The starting design was a 72-residue minibinder against a calcium-binding protein from Rhizobium, or possibly one domain of it.

Target sequence: MVTEAANGGIDTIKTTLASYTLASLTNVENLVYTGSSDFAGTGNASANAIIGGAGNDTLDGAAGADTLTGGIGNDIYVVDNAGDLVVENAGEGTDTVKTSLASYTLGSNVENLTYTGTAAFTGTGNSLDNVITGGSGANRLSGGGGDDILIGGAAADTFVYGADGGIDTIVGFVASGTAHDVLAVDSSVFADWAHLLAASAQSGSDVIITADADDKIILKNVTVASLQPANVQFV

Starting design: AAEIIISGKRPTKAELELKLAILERARAQNSVEYSHYLRRGIRNPATEENFAVLRDVIIRKIADVREKLAAA

A model of the two together, with the target as the first chain:
């Protein structure tokens, strides 16, 4: 427990409590978990630095442009400010950003991105194998490099496939109707509809669109017959 | 059981050095991911803004920490 400082703000709380919030401590900038278990840390309205250490942590900077460092373990970062920094080292586990921002780009060494809002969302992965989950609104999802899983949901979504895109899996691609989905494909990968269609094959319940051995787009539970030129934009 | 340690009003040199190390890594990571993004070919204004906002935030935070270290 922390009392208000008589002569000014308190810069840092170090705690071994498994859960701690700075919400009522408006002059505290830093929160450091010094225990060894899972930690749930919550910031205040100021720019906070929150360090979770070992364990599977949940770090929520709240308002303000925060710096969030989960450390070793499978960490969850709650991001609500465009200036929030999520800092991970390689090999520090499988980490997830959950964001309400209309646009978010995964930094290095973070694997998963989940949009928690209902409006339009633009999500961009990194060079790792990412899982990117959009919301119920119109999403524009790009896995980046690596072998990614993109989940857009029901609204009209755009899935972006650039050069060196790896093997990406798109879940819930809707080919028909007024709210159909779109693949936005780099024209260096497929120049036009005819080239993309020629590279498309039915594999069980899925469509596999093959650029080369290491670069493919997999549309789960879609038939080649259902694809139309309106489903692809060449950029 | 639980331990709560309150540092004073001023961060220690060690605390500032840790903040700087984290920020320098964030700067390097943002730069690397931006270069990977450019090589993938498809540009998007919102993604460009994401990289730019973080670059500017990181630069300002590093400058602040370095100023505090110089005064410590």
């Amino acid at each position: 427990m922390v009392t208000e400082a008589a002569n000014g703000g308190i810069d840092t709380i170090k705690t071994t409590l498994a859960s701690y919030t700075l919400a009522s401590l408006t002059n505290v900038e830093n929160l450091v978990y010094t225990g060894s278990s899972d930690f749930a840390g919550t910031g205040n309205a100021s720019a906070n630095a929150i360090i979770g250490g070992a364990g599977n942590d949940t770090l929520d900077g709240a308002a303000g442009a925060d710096t969030l460092t989960g450390g070793i373990g499978n960490d969850i970062y709650v991001v609500d400010n465009a200036g929030d920094l999520v800092v991970e080292n390689a090999g520090e586990g499988t980490d997830t950003v959950k964001t309400s921002l209309a646009s978010y780009t995964l930094g290095s060494n973070v694997e998963n991105l989940t949009y928690t809002g209902t409006a339009a969302f633009t999500g961009t992965g990194n060079s790792l194998d990412n899982v990117i989950t959009g919301g119920s609104g119109a999403n524009r999802l790009s896995g980046g490099g690596g072998d990614d899983i993109l989940i857009g949901g029901a609204a009209a979504d755009t899935f972006v496939y650039g050069a060196d895109g790896g093997i990406d899996t798109i879940v819930g691609f809707v080919a028909s109707g007024t709210a159909h989905d779109v693949l936005a494909v780099d024209s260096s990968v497929f120049a036009d509809w005819a080239h993309l269609l020629a590279a498309s094959a039915q594999s069980g319940s899925d469509v596999i669109i093959t650029a080369d051995a290491d670069d493919k787009i997999i549309l789960k539970n879609v038939t080649v017959a259902s694809l139309q030129p309106a489903n692809v934009q060449f950029v | 059981a639980a331990e709560i340690i309150i540092s004073g009003k001023r961060p220690t040199k060690a605390e500032l050095e840790l903040k700087l190390a984290i920020l320098e890594r964030a700067r390097a990571q943002n730069s690397v991911e931006y270069s990977h993004y450019l090589r993938r070919g498809i540009r998007n204004p919102a993604t460009e803004e994401n990289f730019a906002v973080l670059r500017d935030v990181i630069i300002r935070k590093i400058a602040d920490v370095r100023e505090k270290l110089a005064a410590a």

The binder's N-terminal strand paired with the target's backbone at Thr12, Lys14 and Thr16. Its first helix ran past the target's Val87, Ser108 and Ser127, and the following loop set Ile42 against the target's Val160, Val185 and Val235. Its second helix crossed the target's Leu85, Thr105 and Thr124. All structures and outcomes described here are unverified predictions from a structural model, not measurements.

## Trial 1

Together, E33Y, T47Y, V53M and I58V were predicted to reduce affinity sharply. The binder's Glu33 and Thr47 had hydrogen-bonded to the target's Ser108 and Thr124. Tyrosines may have been too bulky for these small polar partners, but the variant could not be placed reliably, and the starting design remained the incumbent.

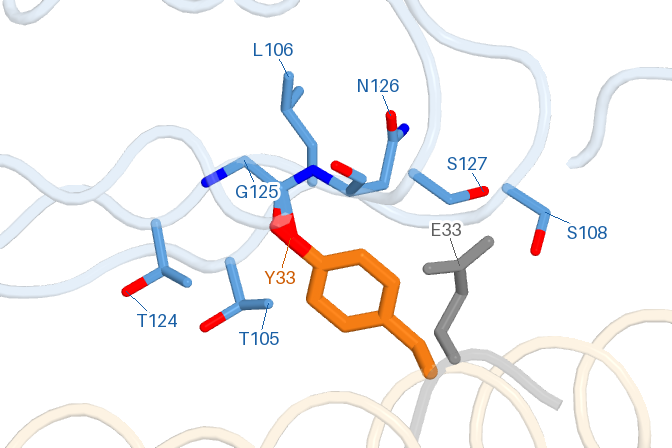
E33Y near the target's Ser108 and Asn126, with the old side chain gray, the new one orange and target residues blue. Dashes in these pictures mark polar contacts in a single prediction; only those that persist from model to model count as bonds in the text.

## Trial 2

Following N50S and L54I, predicted binding was reduced. The binder's Asn50 had hydrogen-bonded to the target's Ser103 and Thr105, which the shorter serine only grazed. Ile54 preserved leucine's packing on the target's Gly83 and Leu85, making serine's limited reach the likelier cause.

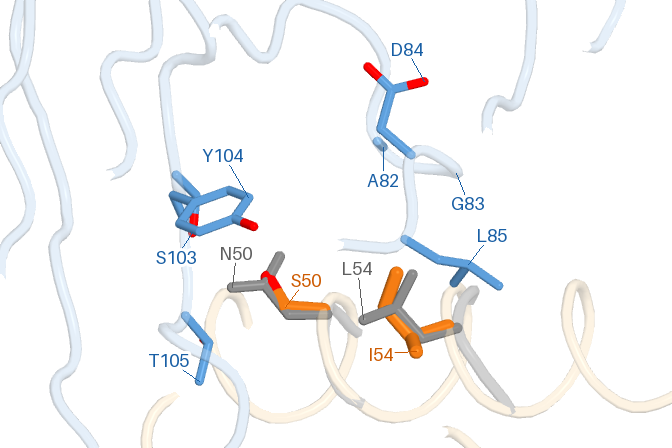
N50S and L54I beside the target's Leu85, Ser103 and Thr105.

## Trial 3

The predicted effect of I4D, Q29H, V53N and K61Y was that binding became much weaker. No dependable pose emerged. The binder's Ile4 had rested on the target's Ile13, Leu17 and Tyr20, where burying a charged aspartate would be costly, although the other substitutions could have contributed.

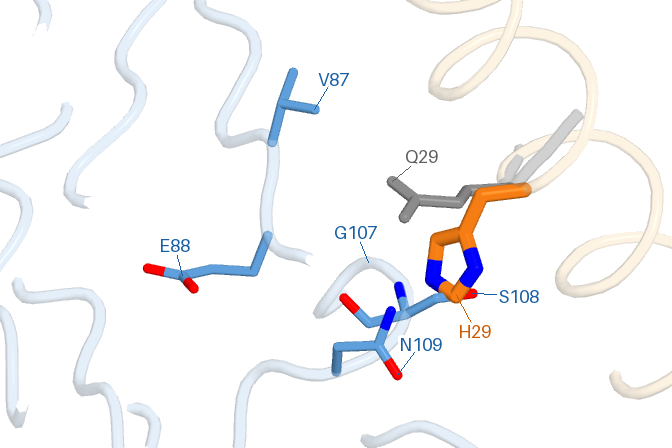
Q29H, laid onto the earlier design's pose, near the target's Glu88 and Ser108.

## Trial 4

Carrying A1H, I22Q, Q29Y and N50A, the binder was predicted to bind far worse than the incumbent. Its position was uncertain. Alanine could not supply Asn50's side-chain hydrogen bonds, and glutamine was a polar replacement for Ile22, which had packed against the target's Val87.

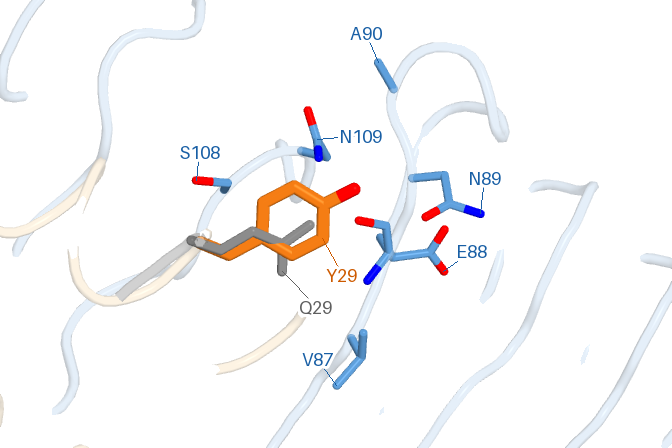
Q29Y, laid onto the earlier design's pose, near the target's Val87, Glu88 and Ser108.

## Trial 5

With E3I, S7E, N50A and L54K, engagement with the target was expected to be severely impaired. The model found no convincing arrangement. The binder again lacked the Asn50 amide, while two other substitutions altered residues that had paired with the target's Thr12 and Thr16, so the cause remained open.

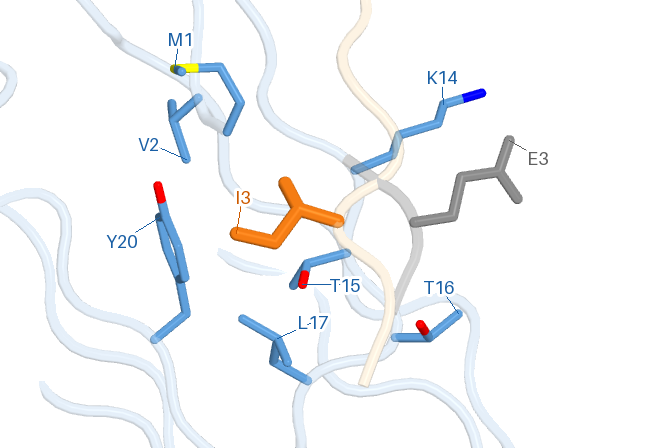
E3I beside the target's Lys14, Thr16 and Leu17.

## Trial 6

For P11Q, E33D, N50A and K61R, predicted binding deteriorated greatly relative to the incumbent. The complex was again poorly defined. Besides losing Asn50, the binder had a shorter acid with which to reach the target's Ser108. N50A had now recurred in several large losses, though never alone.

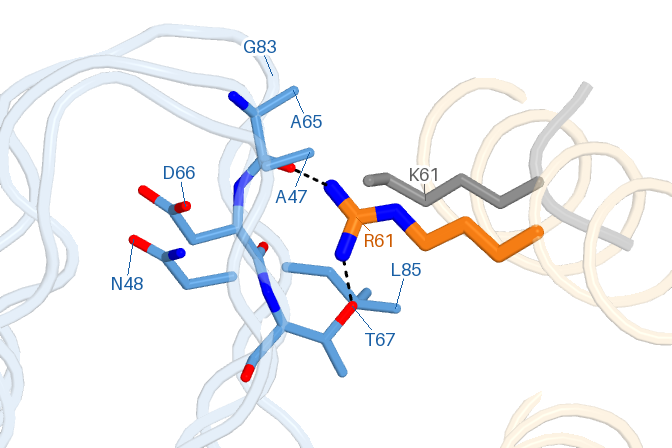
K61R near the target's Ala65, Thr67 and Leu85.

## Trial 7

The I5Q and K61S pair was an affinity-reducing change in the model. The binder's Gln5 kept the backbone bond to the target's Lys14, but Ser61 lost lysine's contacts with the target's Ala65 and Leu85, probably for lack of length. The salt bridge from the binder's Glu15 to the target's Lys14 also disappeared.

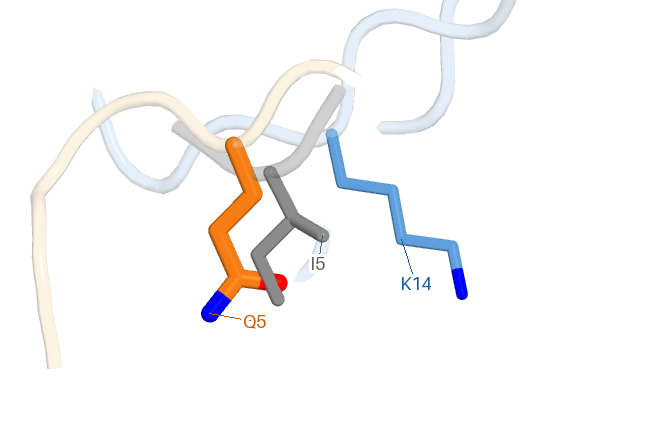
I5Q beside the target's Lys14.

## Trial 8

Following I5V and I58S, predicted binding was enhanced, and this variant became the incumbent. The contacts did not explain why: the binder's Val5 lost its backbone bond to the target's Lys14, and Ser58 scarcely reached the target's Leu85. New packing elsewhere, of the binder's Val57 on Leu85 and Glu3 on the target's Leu17, may have compensated.

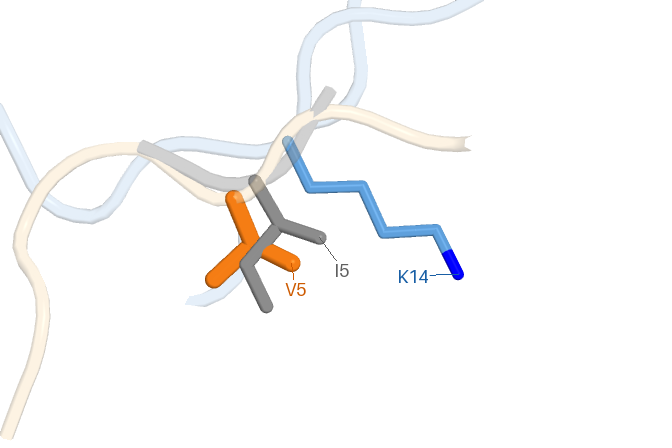
I5V next to the target's Lys14.

## Trial 9

E15K, E33L, H36D and R40Q were predicted to make binding much weaker. No reliable pose was obtained. The binder's Glu33, His36 and Arg40 had formed a row of hydrogen bonds to the target's Ser108 and Ser127, and all were replaced. E15K also put a positive charge where glutamate had paired with the target's Lys14, possibly adding repulsion.

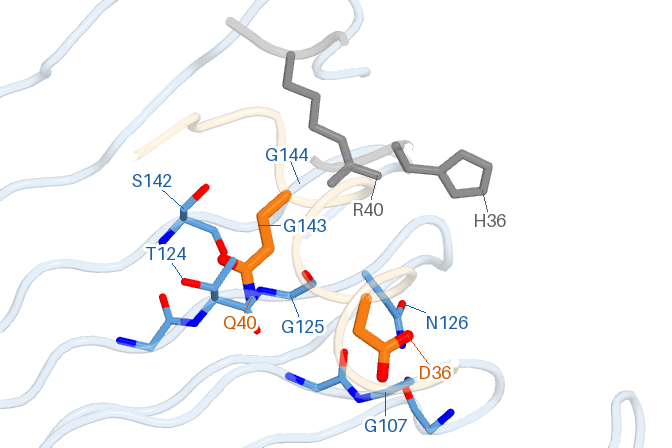
R40Q and H36D, laid onto the earlier design's pose, near the target's Asn126 and Gly144.

## Trial 10

Carrying I4V, L18G, L23F and R25P, the binder was expected to bind far worse than the incumbent. It could not be positioned with confidence. Of the residues replaced, only Arg25 had made firm contacts in the incumbent, with the target's Val87 and Asn89. Proline removed that side chain and, along with glycine, may have destabilized the binder's first helix.

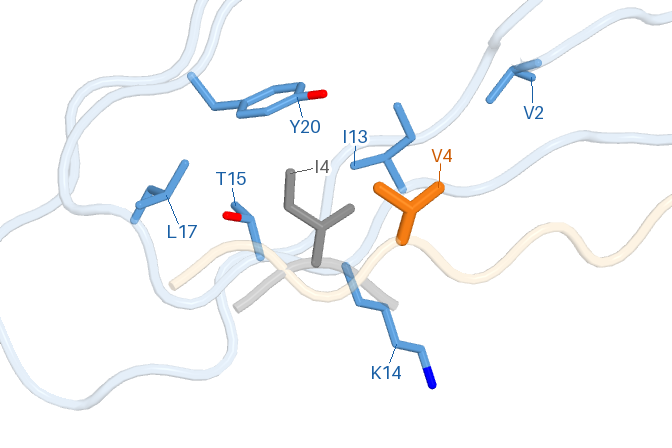
I4V near the target's Ile13, Leu17 and Tyr20.

## Trial 11

Taking on N50D and V53I was predicted to impair engagement severely. The pose was unresolved. Aspartate resembles asparagine in size but cannot donate side-chain hydrogen bonds, which may have mattered near the target's Ser103, Tyr104 and Thr105. The bulkier Ile53 could also have crowded the target's Ala82.

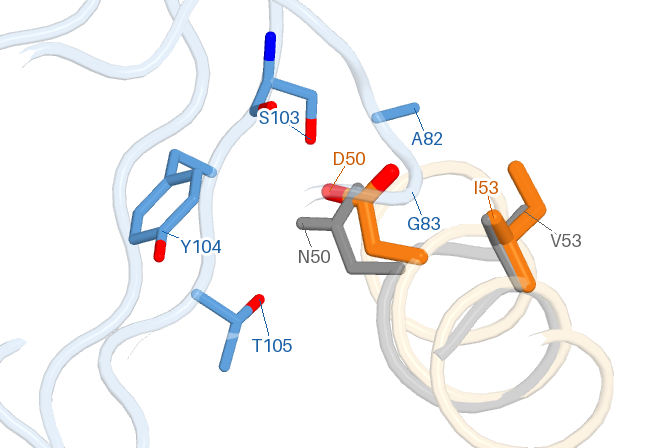
N50D and V53I, laid onto the earlier design's pose, near the target's Ala82, Ser103 and Thr105.

## Trial 12

With L18V and I42N, modelled binding fell far below the incumbent's. The binder's Ile42 had packed against the target's Val160, Gly162, Val185, Asp186 and Val235, whereas Asn42 retained only Val160. Since the binder's Leu18 had been marginal to the interface, a polar amide in this largely hydrophobic patch was the more plausible cause.

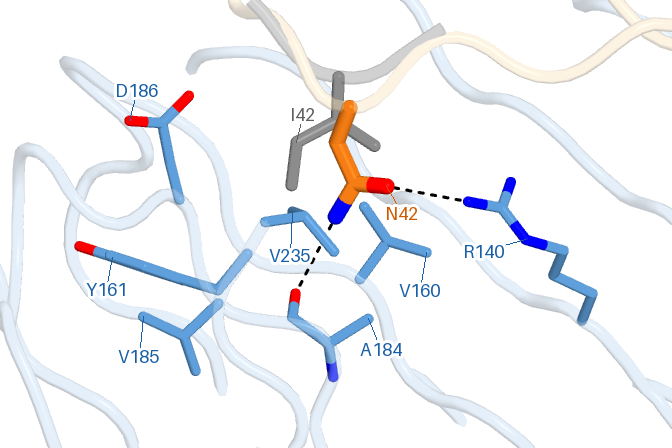
I42N among the target's Val160, Val185 and Val235.

## Trial 13

I42M with T47S was a strongly affinity-reducing change in the prediction. No trustworthy pose resulted. Methionine kept the binder's position 42 hydrophobic, suggesting that isoleucine's branched shape might also matter. However, Ser47 lacked the methyl group of a threonine that had packed on the target's Thr124, and the effects could not be separated.

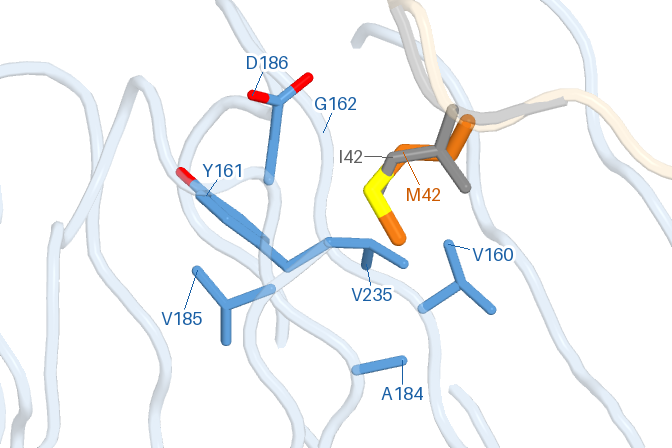
I42M among the target's Val160, Val185 and Val235.

## Trial 14

Following A2V, I6N, K9G and L54R, predicted binding was enhanced, giving a new incumbent. The binder's strand shifted register, with Ala1 now pairing with the target's Thr16 and Glu3 with its Lys14. Val2 occupied the target's Ile13, Leu17 and Tyr20 patch, originally held by the binder's Ile4. Asn6 hydrogen-bonded to the target's Asp11 and Thr12, and Gly9 to the backbone of the target's own Gly9.

Arg54 retained leucine's packing on the target's Leu85 and added a hydrogen bond to its Thr105 backbone, a dual role suited to a long chain with a polar tip. No single substitution could be credited.

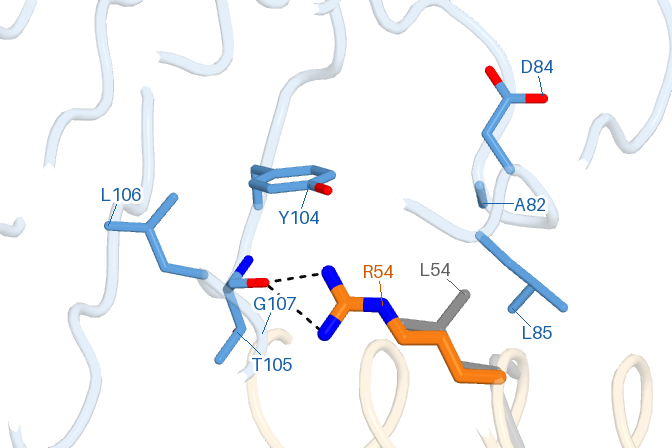
L54R near the target's Leu85 and Thr105.

## Trial 15

The predicted effect of A1Q, S7R, L18F and V57T was that binding grew stronger, and the variant became the incumbent. The binder's Gln1 added packing on the target's Leu17, Arg7 engaged its Asp11, and Phe18 rested on the Ile51 that leucine had only brushed. Thr57 touched the target's Gly83 as well as Leu85. The larger side chains may have helped by closing gaps, as may a new backbone bond from the binder's Val5 to Asp11.

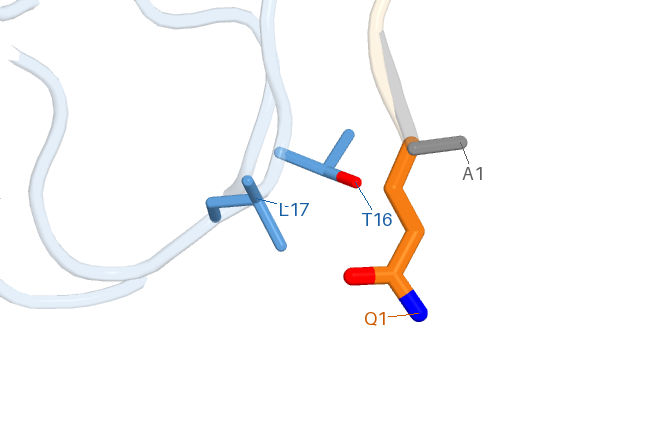
A1Q beside the target's Thr16 and Leu17.

## Trial 16

Carrying E3D, V5L, R40H and T57M, the binder was predicted to bind far worse than the incumbent. Leu5 lost valine's backbone pairing with the target's Asp11 and Thr12, and Asp3 no longer packed on its Lys14. Met57 left the target's Leu85. His40 gained contacts around the target's Gly145 but gave up the bond to Ser127. The loosened strand may have outweighed those gains.

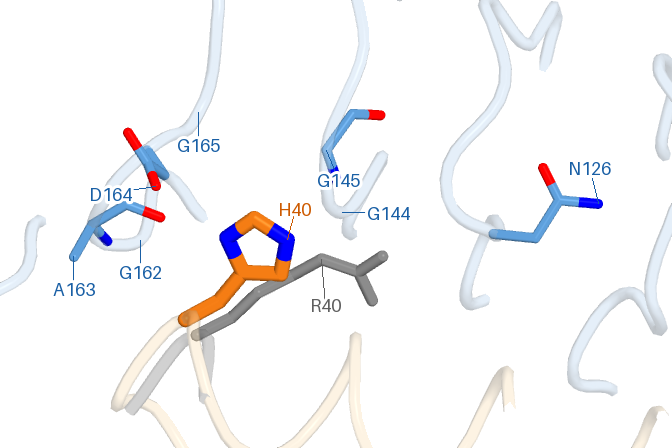
R40H near the target's Gly144, Gly145 and Ala163.

## Trial 17

With V2A, R25K, R40T and S58Y, engagement was expected to be greatly impaired. The binder's Ala2 largely vacated the hydrophobic patch around the target's Leu17, and the neighboring strand pairing with Lys14 and Thr16 was lost, suggesting that valine had anchored it. Lys25 lost packing on the target's Val87, and Thr40 kept only the backbone bond to its Ala163. Tyr58 gained packing on the target's Leu85, apparently too little to compensate.

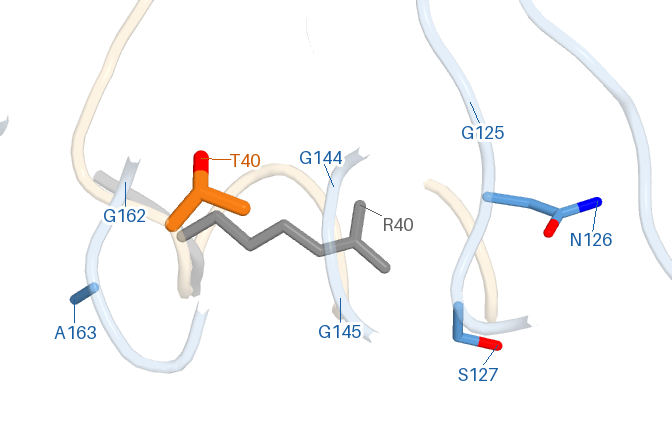
R40T near the target's Ser127, Gly144 and Ala163.

## Trial 18

For Q1A, V5I, N50E and R54K, predicted binding deteriorated relative to the incumbent. The binder's Ile5 and Glu50 preserved their predecessors' contacts, so asparagine was not unique in bonding to the target's Ser103 and Thr105. Packing may instead explain the decline: Ala1 lost it on the target's Leu17, Lys54 on Thr105, and the binder's Ala46 and Thr47 on Thr122 and Thr124.

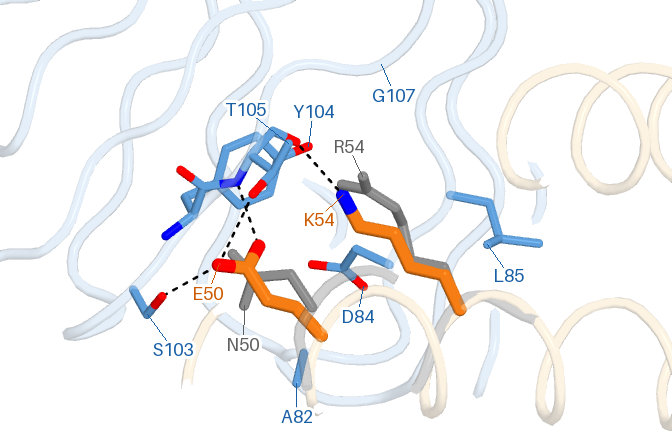
N50E and R54K near the target's Leu85, Ser103 and Thr105.

## The final design and the target's preferences

The best design came from trial 15 and carried the substitutions of trials 8, 14 and 15. It was predicted to bind far better than the starting design, with a confidently modelled interface.

Final design: QVEIVNRGGRPTKAELEFKLAILERARAQNSVEYSHYLRRGIRNPATEENFAVRRDTSIRKIADVREKLAAA

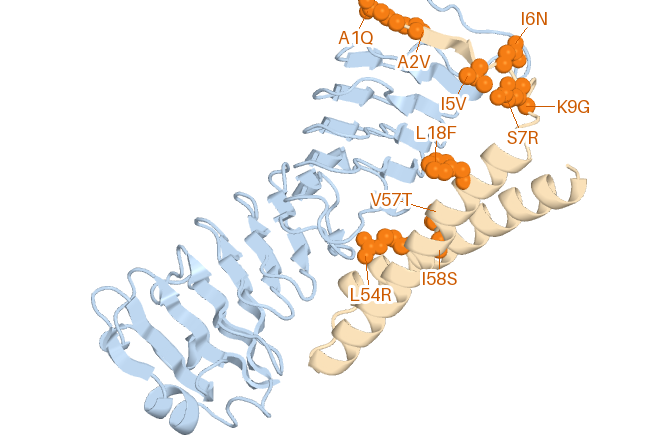
The final complex, with the target pale blue, the binder pale orange and side chains that differ from the start as orange spheres.

Because substitutions always came in groups, the preferences at individual positions remained inferences. The predictions favored a binder strand paired along the target's Asp11 to Thr16, with β-branched residues at binder positions 2 and 5 and Val2 filling the Ile13, Leu17 and Tyr20 patch. They also favored hydrophobic side chains elsewhere: the binder's Phe18 on the target's Ile51, Ile22 on Val87, and Ile42 against Val160 and Val235.

The target's serines and threonines were best met by polar residues of sufficient reach: the binder's Glu33 at Ser108, His36 and Arg40 at Ser127, Thr47 at Thr124, and Asn50 at Ser103 and Thr105. Long basic side chains at binder positions 25, 54 and 61 usefully combined packing with hydrogen bonding. The predictions argued against shortening binder residues 2, 40, 50 or 61, placing polar groups in the hydrophobic patches, and introducing proline or glycine within the first helix.